# Side-chain swaps in a minibinder for an HMA domain-containing protein

Our target is an HMA domain-containing protein from Halobacteria.

Here is its sequence: MSTSNRDETDTTVTVMVIPRECLQARMERKTISVTGMSCNGCEQNVETALRNLDDVNRIEADHEADTVDVVLEDGVSDDDVNAAIEQAGYDVVA

And here is the minibinder we start from: SPLLPYSVEEYRLAYRAARRARREGLSVEEAIERLERVGNGAARLAIRMLRERARAGLSDREAIQQVFNIMFQRYLAAKRAARRARRQ

Predicted complex (target, then binder):
């Protein structure tokens, strides 16, 4: 007779982590794949375009990795971020 | 808002359709078909803007890029106006 504790995924302890107040202060980190950034100047253009959005923080474009890292506050959609990058002349890889 | 006759949602749907047309490399005629399916006031405005730019001699790519930029800027302005109204 073997007894197994299948309930070892006690990560459920995170249940109370969610005060309603944090919902309005939620921040999500995203890494976006972007083509067409070939130099540091391209990084600046993307970062400037994203700074024109409200509630986008900690913007870091990396033309060698073809990525843009951002921290988004509640109310900023992925579509808005992607559109801002594309308005700057670069392409977001889906 | 007096300079933004359409809702945030109408501008959002219009800019997203124009953005998709840009990403897919569509012709102005194909972009117009996409915007007709959106079927709102901002989309009809975007269609007029595409036609004006095509008549002015811009390439399809240039016309679609400009209309996407305009609709996105109007969406952002409408979104800011709505956000300010909620704060009061």
């Amino acid at each position: 007779m073997s007894t197994s504790n299948r309930d070892e995924t006690d990560t459920t302890v995170t249940v109370m982590v969610i005060p309603r107040e944090c919902l309005q202060a939620r921040m999500e980190r995203k890494t976006i794949s972007v083509t067409g950034m070939s130099c540091n100047g391209c990084e600046q253009n993307v970062e400037t375009a994203l700074r024109n959005l409200d509630d986008v923080n900690r913007i870091e474009a990396d033309h060698e990795a073809d990525t843009v890292d951002v921290v988004l506050e509640d109310g900023v959609s992925d579509d808005d971020v992607n559109a801002a990058i594309e308005q700057a002349g670069y392409d977001v890889v889906a | 808002s007096p300079l933004l006759p359409y809702s945030v949602e109408e501008y959002r749907l219009a800019y997203r359709a124009a953005r998709r047309a840009r990403r897919e490399g569509l012709s102005v005629e194909e972009a117009i078909e996409r915007l007709e399916r959106v079927g709102n006031g901002a989309a009809r405005l975007a269609i007029r803007m595409l036609r004006e730019r095509a008549r002015a001699g811009l390439s399809d790519r240039e016309a679609i890029q400009q209309v996407f930029n305009i609709m996105f800027q109007r969406y952002l302005a409408a979104k800011r106006a709505a956000r300010r109204a909620r704060r009061q």

Every structure and outcome you will meet is a computer's prediction about the interface, and none is a laboratory measurement.

## Phe68 to Tyr

We begin on the binder's fourth helix, swapping Phe68 to Tyr. The phenylalanine lies against the target's Ala83, Glu86 and Gln87.

With this swap, the complex is predicted to form much less readily. The binder can no longer be placed reliably on the target. Tyrosine adds only a hydroxyl, so perhaps that group finds no room or no partner here. The starting sequence remains our working design.

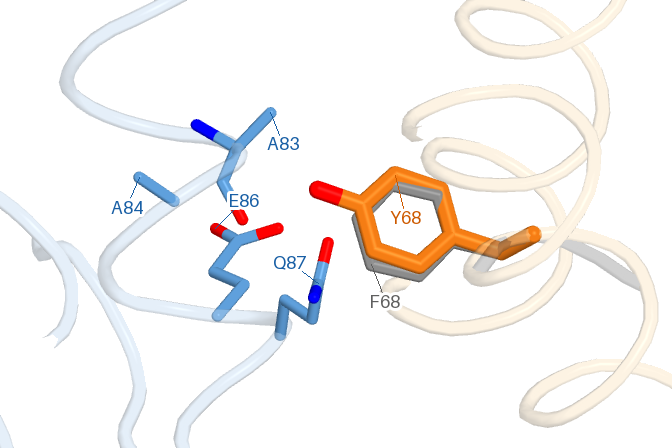
Phe68 to Tyr, overlaid on the earlier design's pose, with the old side chain gray, the new one orange, and target Ala83, Ala84, Glu86 and Gln87 blue. Here and below, any dashes link polar atoms that lie close in one sampled model; some don't hold up in repeat predictions, and the text doesn't count them.

## Arg22 to Tyr and Gln65 to Asn

Now we swap binder Arg22 to Tyr and Gln65 to Asn. Arg22, on the first helix, makes salt bridges to target Glu86 and Asp91, while Gln65, on the fourth, just grazes Glu86 and Gln87.

After these swaps, we expect the binder to bind far more loosely. No dependable arrangement of the complex emerges. Losing a positive charge beside acidic residues is a plausible cause, though the shorter amide may contribute. We keep neither.

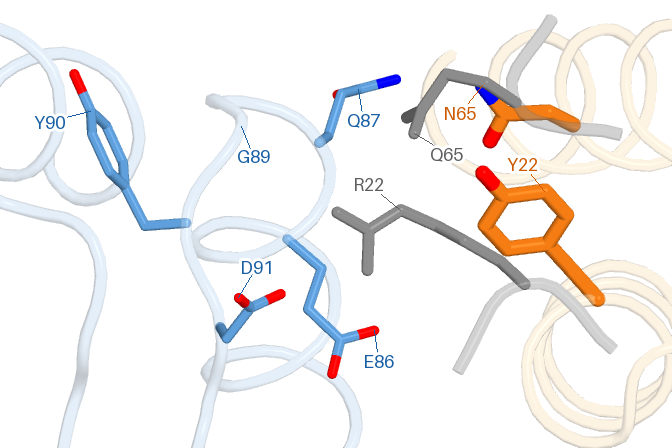
Arg22 to Tyr and Gln65 to Asn, with target Glu86, Gln87, Gly89, Tyr90 and Asp91.

## Ala56 to Ser

On the binder's third helix, we swap Ala56 to Ser. The alanine has no lasting contact with the target.

This swap improves predicted affinity. The serine makes no lasting contact either, so the interface doesn't explain the gain. Ser56 goes into the working design.

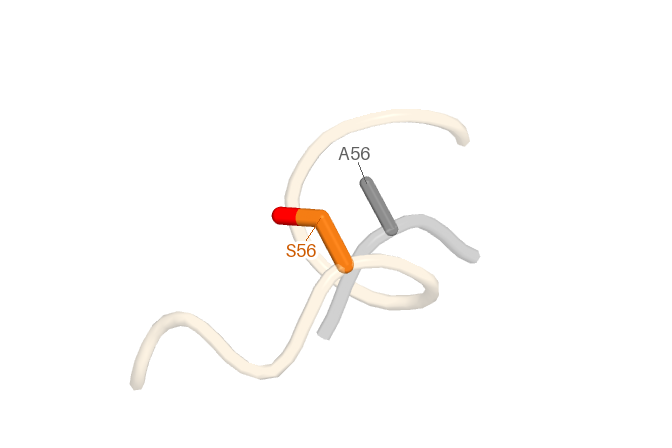
Ala56 to Ser, with no target residue near enough to draw.

## Arg16 to Asn and Leu76 to Ile

Here the binder takes Arg16 to Asn on its first helix and Leu76 to Ile on its fourth. Arg16 forms a salt bridge with target Asp79, and Leu76 rests against target Leu53.

If we make both swaps, binding is expected to be better. Asn16 only brushes Asp79, while Ile76 holds on to Leu53. Binder Phe72 now reaches Leu53 too and leaves Asp80, and binder Arg22 loses its bridge to Glu86. A snugger hydrophobic cluster around Leu53 may outweigh the lost charge pairs, but we can't credit either swap alone. Both carry forward.

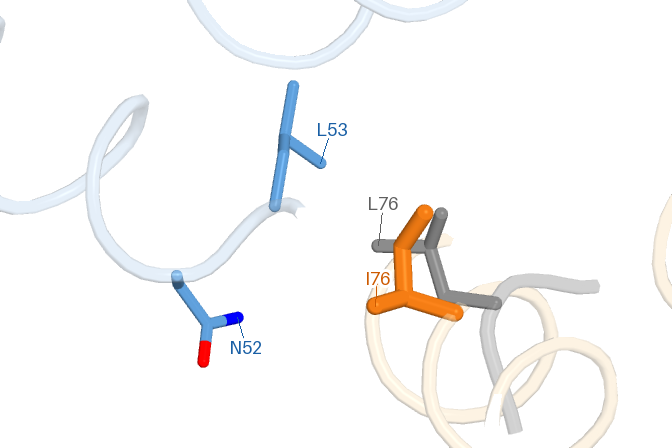
Leu76 to Ile, with target Asn52 and Leu53.

## Pro5 to Glu and Phe72 to Ile

This design swaps binder Pro5 to Glu and Phe72 to Ile. Pro5 sits in a loop without steady target contact. Phe72, on the fourth helix, nestles among target Leu53, Ala83, Ala84 and Gln87.

The modelled complex forms much less readily, and its geometry becomes uncertain. Small alanine side chains leave space for a broad ring, and isoleucine probably can't fill it, although the loop swap could matter too. We drop both.

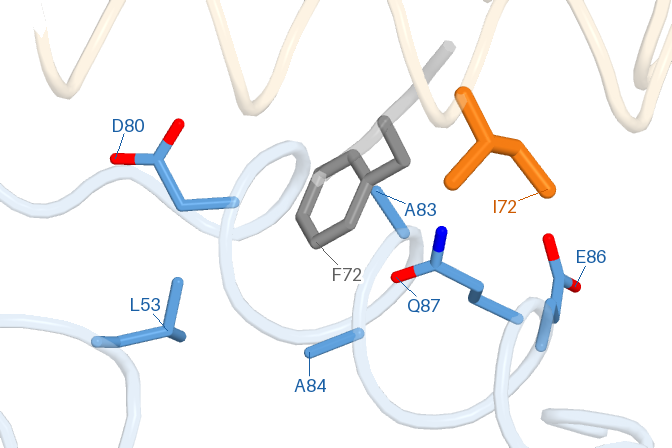
Phe72 to Ile, with target Leu53, Asp80, Ala83, Ala84, Glu86 and Gln87.

## Tyr15 to Phe and Arg19 to Tyr

Over on the binder's first helix, we swap Tyr15 to Phe and Arg19 to Tyr. Both original residues touch target Ala83, and Arg19 also bridges to Asp79 and Glu86.

After this pair, the binder is predicted to bind far more loosely. It finds no convincing position on the target. I suspect the arginine, since tyrosine cannot replace its charge between those carboxylates, but the swaps aren't separated. The working design stands.

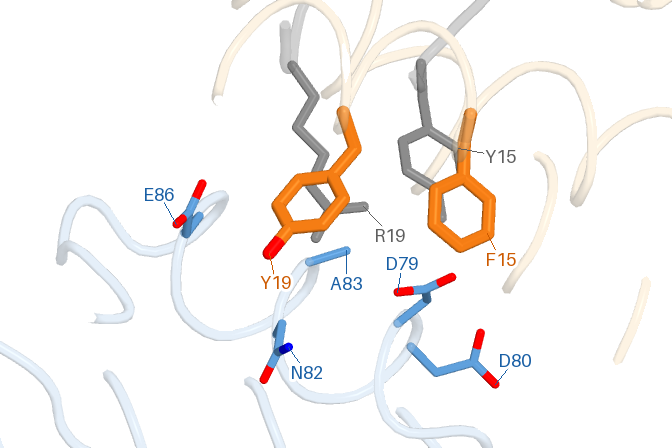
Arg19 to Tyr and Tyr15 to Phe, with target Asp79, Asp80, Asn82, Ala83 and Glu86.

## Phe72 to Ser and Arg80 to Lys

Next come binder Phe72 to Ser and Arg80 to Lys, both on the fourth helix. Phe72 covers the target patch around Leu53 and Ala84. Arg80 hydrogen-bonds to the backbone of target Asn52 and pairs with Asp54.

Together they sharply weaken computed affinity. Again we get no trustworthy complex. Serine would leave the hydrophobic patch uncovered, and lysine keeps the charge but lacks arginine's spread of hydrogen-bond donors. Either could hurt, and neither stays.

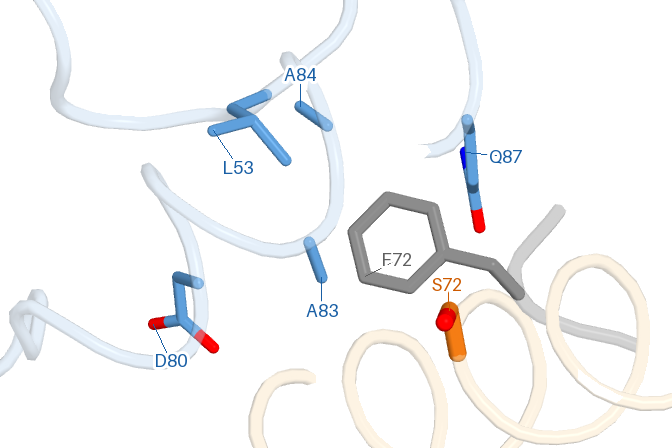
Phe72 to Ser, with target Leu53, Asp80, Ala83, Ala84 and Gln87.

## Arg22 to Ile and Arg83 to Gln

Now take binder Arg22 to Ile and Arg83 to Gln. Arg22 leans on target Glu86, hydrogen-bonds to the Tyr90 backbone and bridges to Asp91. Arg83, late in the fourth helix, pairs with target Asp54 and Asp55.

If these swaps are made, predicted binding is much poorer. Ile22 falls out of contact, Gln83 hardly reaches the aspartates, and Phe72 slips off Leu53. The first helix picks up contacts with target Asp79, Asp80 and Glu86, but these apparently can't make up for losing charged anchors at both ends of the site. We keep the arginines.

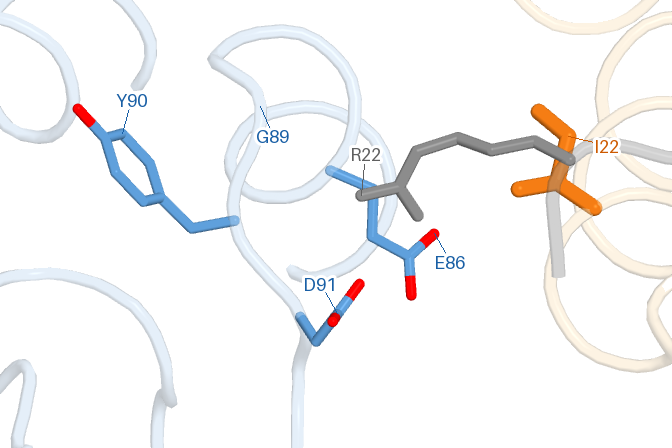
Arg22 to Ile, with target Glu86, Gly89, Tyr90 and Asp91.

## Gln73 to Thr

We swap binder Gln73 to Thr. From the fourth helix, the glutamine hydrogen-bonds to target Asn52 and Gln87.

The complex is predicted to form about as readily as before. Threonine keeps the bond to Gln87 and gives up Asn52. Elsewhere, binder Arg19 settles against Glu86, Phe72 touches Asp80, and the Asn69 backbone bonds to Gln87. So the Asn52 bond seems dispensable, or is compensated. With no clear gain, Gln73 stays.

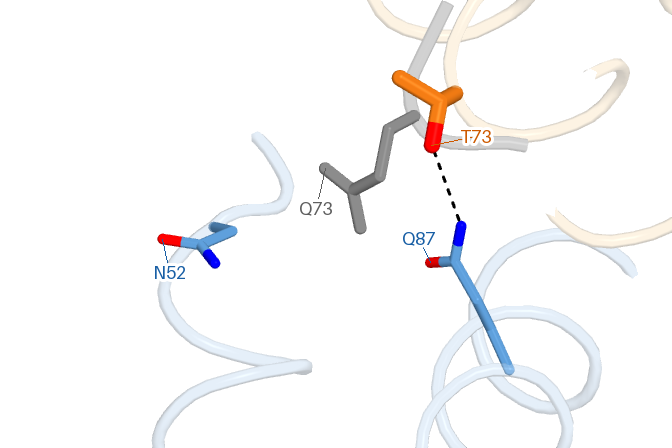
Gln73 to Thr, with target Asn52 and Gln87.

## Leu3 to Pro, Arg74 to Asn and Ile76 to Leu

This design swaps binder Leu3 to Pro, Arg74 to Asn and Ile76 back to Leu. Neither Leu3, in a loop, nor Arg74, on the fourth helix, steadily touches the target. Ile76 meets target Leu53.

After these swaps, the binder is expected to bind more loosely. Pro3 and Asn74 stay clear of the target, Leu76 still meets Leu53, and Phe72 adds a contact with Asp80. The contacts offer little explanation, and we leave the working design alone.

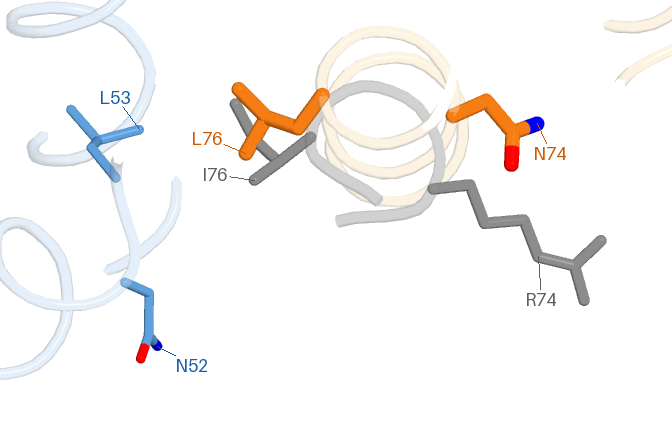
Ile76 to Leu and Arg74 to Asn, with target Asn52 and Leu53.

## Ile76 to Asn and Arg80 to Ala

Consider binder Ile76 to Asn with Arg80 to Ala. These neighbors, a helical turn apart, hold one stretch of the target: Ile76 at Leu53, and Arg80 at the Asn52 backbone and Asp54.

The pair greatly weakens predicted affinity. Asn76 scarcely meets Leu53, and Ala80 loses touch with the target, though other binder residues gain contacts with Asp80 and Gln87. A polar amide is a poor partner for leucine, and alanine offers neither reach nor charge, so both may contribute. We discard them.

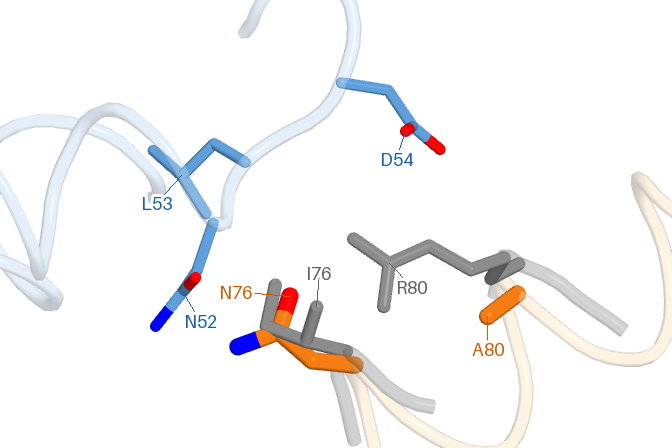
Arg80 to Ala and Ile76 to Asn, with target Asn52, Leu53 and Asp54.

## Glu33 to Arg, Phe68 to Met and Ile76 to Leu

Here we swap binder Glu33 to Arg, Phe68 to Met and Ile76 to Leu. Glu33, on the second helix, has no steady target partner. Phe68 touches target Ala83, Glu86 and Gln87, and Ile76 touches Leu53.

If all three are made, modelled binding is poorer. Met68 keeps Glu86 and Gln87 but misses Ala83. Arg33 stays out of contact, Leu76 retains Leu53, and binder Arg19 and Phe72 add contacts with Glu86 and Asp80, respectively. Flexible methionine may cover this surface less well than a flat ring, though the other swaps cloud the picture. None is kept.

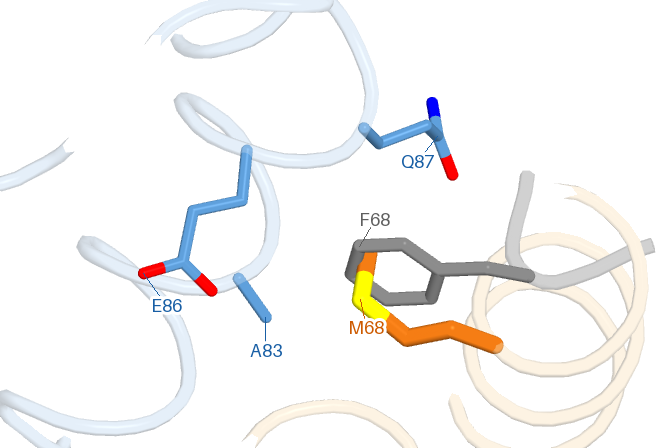
Phe68 to Met, with target Ala83, Glu86 and Gln87.

## Phe68 to Leu

Now we swap binder Phe68 to Leu by itself, replacing the ring that spans target Ala83, Glu86 and Gln87.

The complex is predicted to form less readily. Leucine reaches only Gln87, and new hydrogen bonds from binder Asn69 to Gln87 and Arg80 to Asn52 don't rescue it. Alongside tyrosine and methionine, this suggests the site suits a flat, nonpolar side chain of phenylalanine's size. Phe68 stays.

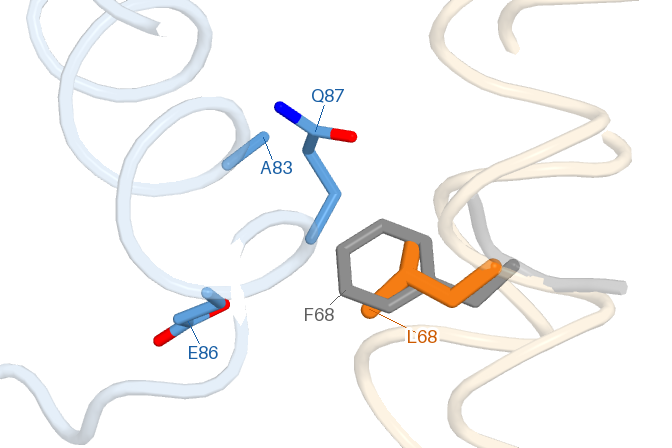
Phe68 to Leu, with target Ala83, Glu86 and Gln87.

## Tyr15 to Phe, Phe72 to Tyr and Tyr75 to Trp

This design exchanges binder aromatics: Tyr15 to Phe, Phe72 to Tyr and Tyr75 to Trp. Tyr15 touches target Ala83, and Phe72 touches Leu53, Ala83, Ala84 and Gln87. Tyr75, on the fourth helix, lies along Asp80 and hydrogen-bonds to it.

After these swaps, we predict far looser binding. Phe15 keeps Ala83, but Tyr72 loses Leu53. Trp75 touches Leu53 and Asp80 without the hydrogen bond, and binder Lys79 loses its bridge to Asp80. The larger rings may crowd this region and disrupt the polar contacts, though we can't single out one swap. We adopt none.

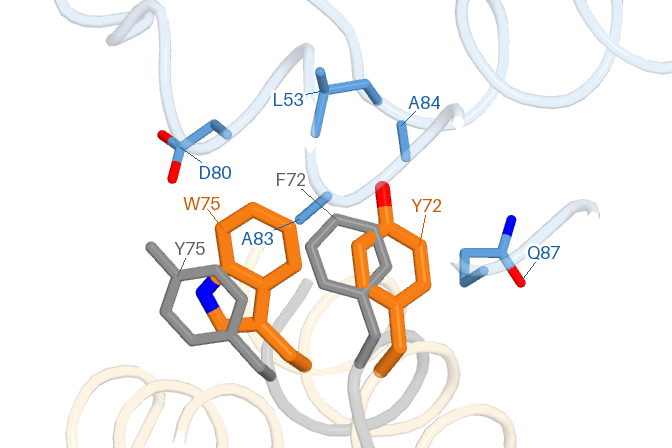
Phe72 to Tyr and Tyr75 to Trp, with target Leu53, Asp80, Ala83, Ala84 and Gln87.

## Asn69 to Gln, Ile70 to Val and Arg74 to Asn

Along the binder's fourth helix, we swap Asn69 to Gln, Ile70 to Val and Arg74 to Asn. Only Asn69 steadily touches the target, resting against Gln87.

This combination improves predicted affinity. Gln69 hydrogen-bonds to the backbone of Gln87, while Val70 and Asn74 remain off the interface. Glutamine's extra methylene plausibly brings its amide within reach, but the gain belongs to the set. All three join the working design.

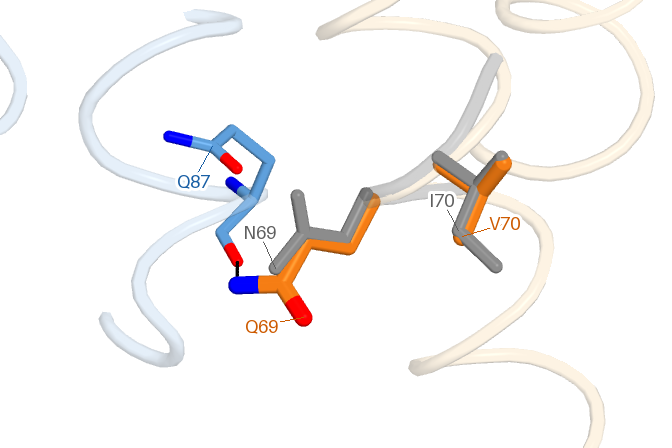
Asn69 to Gln and Ile70 to Val, with target Gln87.

## Lys79 to His

We swap binder Lys79 to His. The lysine extends from the fourth helix to form a salt bridge with target Asp80.

If this swap is made, binding is expected to be much poorer. Histidine loses the bridge and only skims target Asp54. It is shorter and mostly uncharged at neutral pH, which probably makes it a poor partner for Asp80. Lys79 stays.

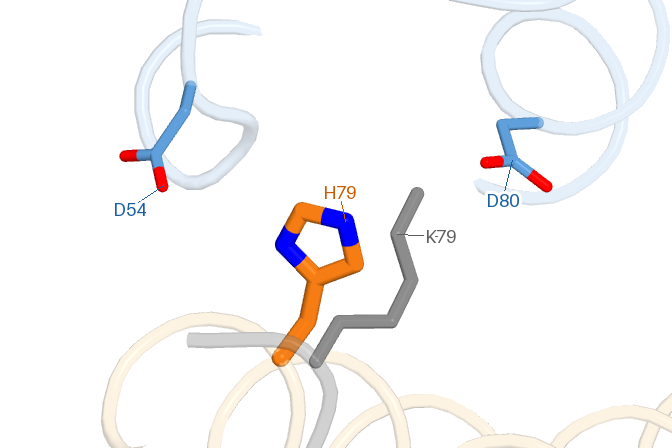
Lys79 to His, with target Asp54 and Asp80.

## Arg22 to Leu

On the binder's first helix, we swap Arg22 to Leu. The arginine bonds to the backbone of target Tyr90 and pairs with Asp91.

The computed complex forms less readily. Leucine makes no lasting contact with the target. Since this swap comes alone, it supports the idea that this edge needs a long, positive hydrogen-bond donor, which tyrosine and isoleucine also fail to supply. We keep Arg22.

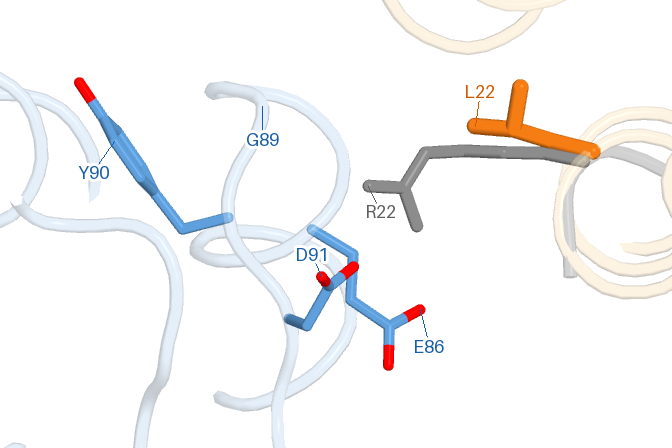
Arg22 to Leu, with target Glu86, Gly89, Tyr90 and Asp91.

## What this target wants from a binder

Our best design carries Arg16 to Asn, Ala56 to Ser, Asn69 to Gln, Ile70 to Val, Arg74 to Asn and Leu76 to Ile. It is predicted to bind far better than the start, with a confidently modelled interface.

Here is its sequence: SPLLPYSVEEYRLAYNAARRARREGLSVEEAIERLERVGNGAARLAIRMLRERARSGLSDREAIQQVFQVMFQNYIAAKRAARRARRQ

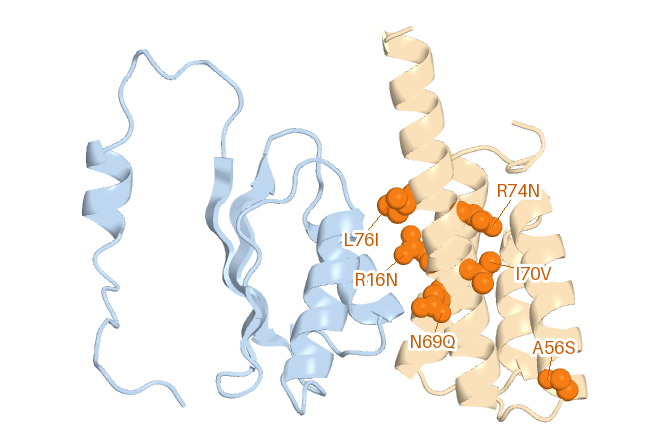
The whole final complex, with the target pale blue, the binder pale orange, and side chains that differ from the start as orange spheres.

The predictions favor a hydrophobic center on the binder's fourth helix. Phe72 covers target Leu53, Ala83, Ala84 and Gln87, Phe68 lies against Glu86 and Gln87, and Ile76 meets Leu53. From the first helix, Tyr15 adds a contact with Ala83.

Around that center, they favor long, positive side chains facing the target's acids. Binder Arg19 pairs with Asp79 and Glu86, Arg22 with Asp91, Arg23 with Glu86, Lys79 with Asp80, Arg80 with Asp54, and Arg83 with Asp54 and Asp55. The case is clearest for Arg22 and Lys79, each swapped alone, while the bridge from Arg16 appears expendable.

Hydrogen bonds complete the surface. Binder Tyr75 bonds to target Asp80, and Gln65, Gln69 and Gln73 gather around Gln87, with threonine predicted to do about as well at binder position 73.

As for what to avoid, the predictions argue against replacing either phenylalanine, even with tyrosine, and against neutralizing the charged rim. With less certainty, because those swaps came in groups, they also disfavor a polar residue at binder position 76 and a bulkier ring at 75.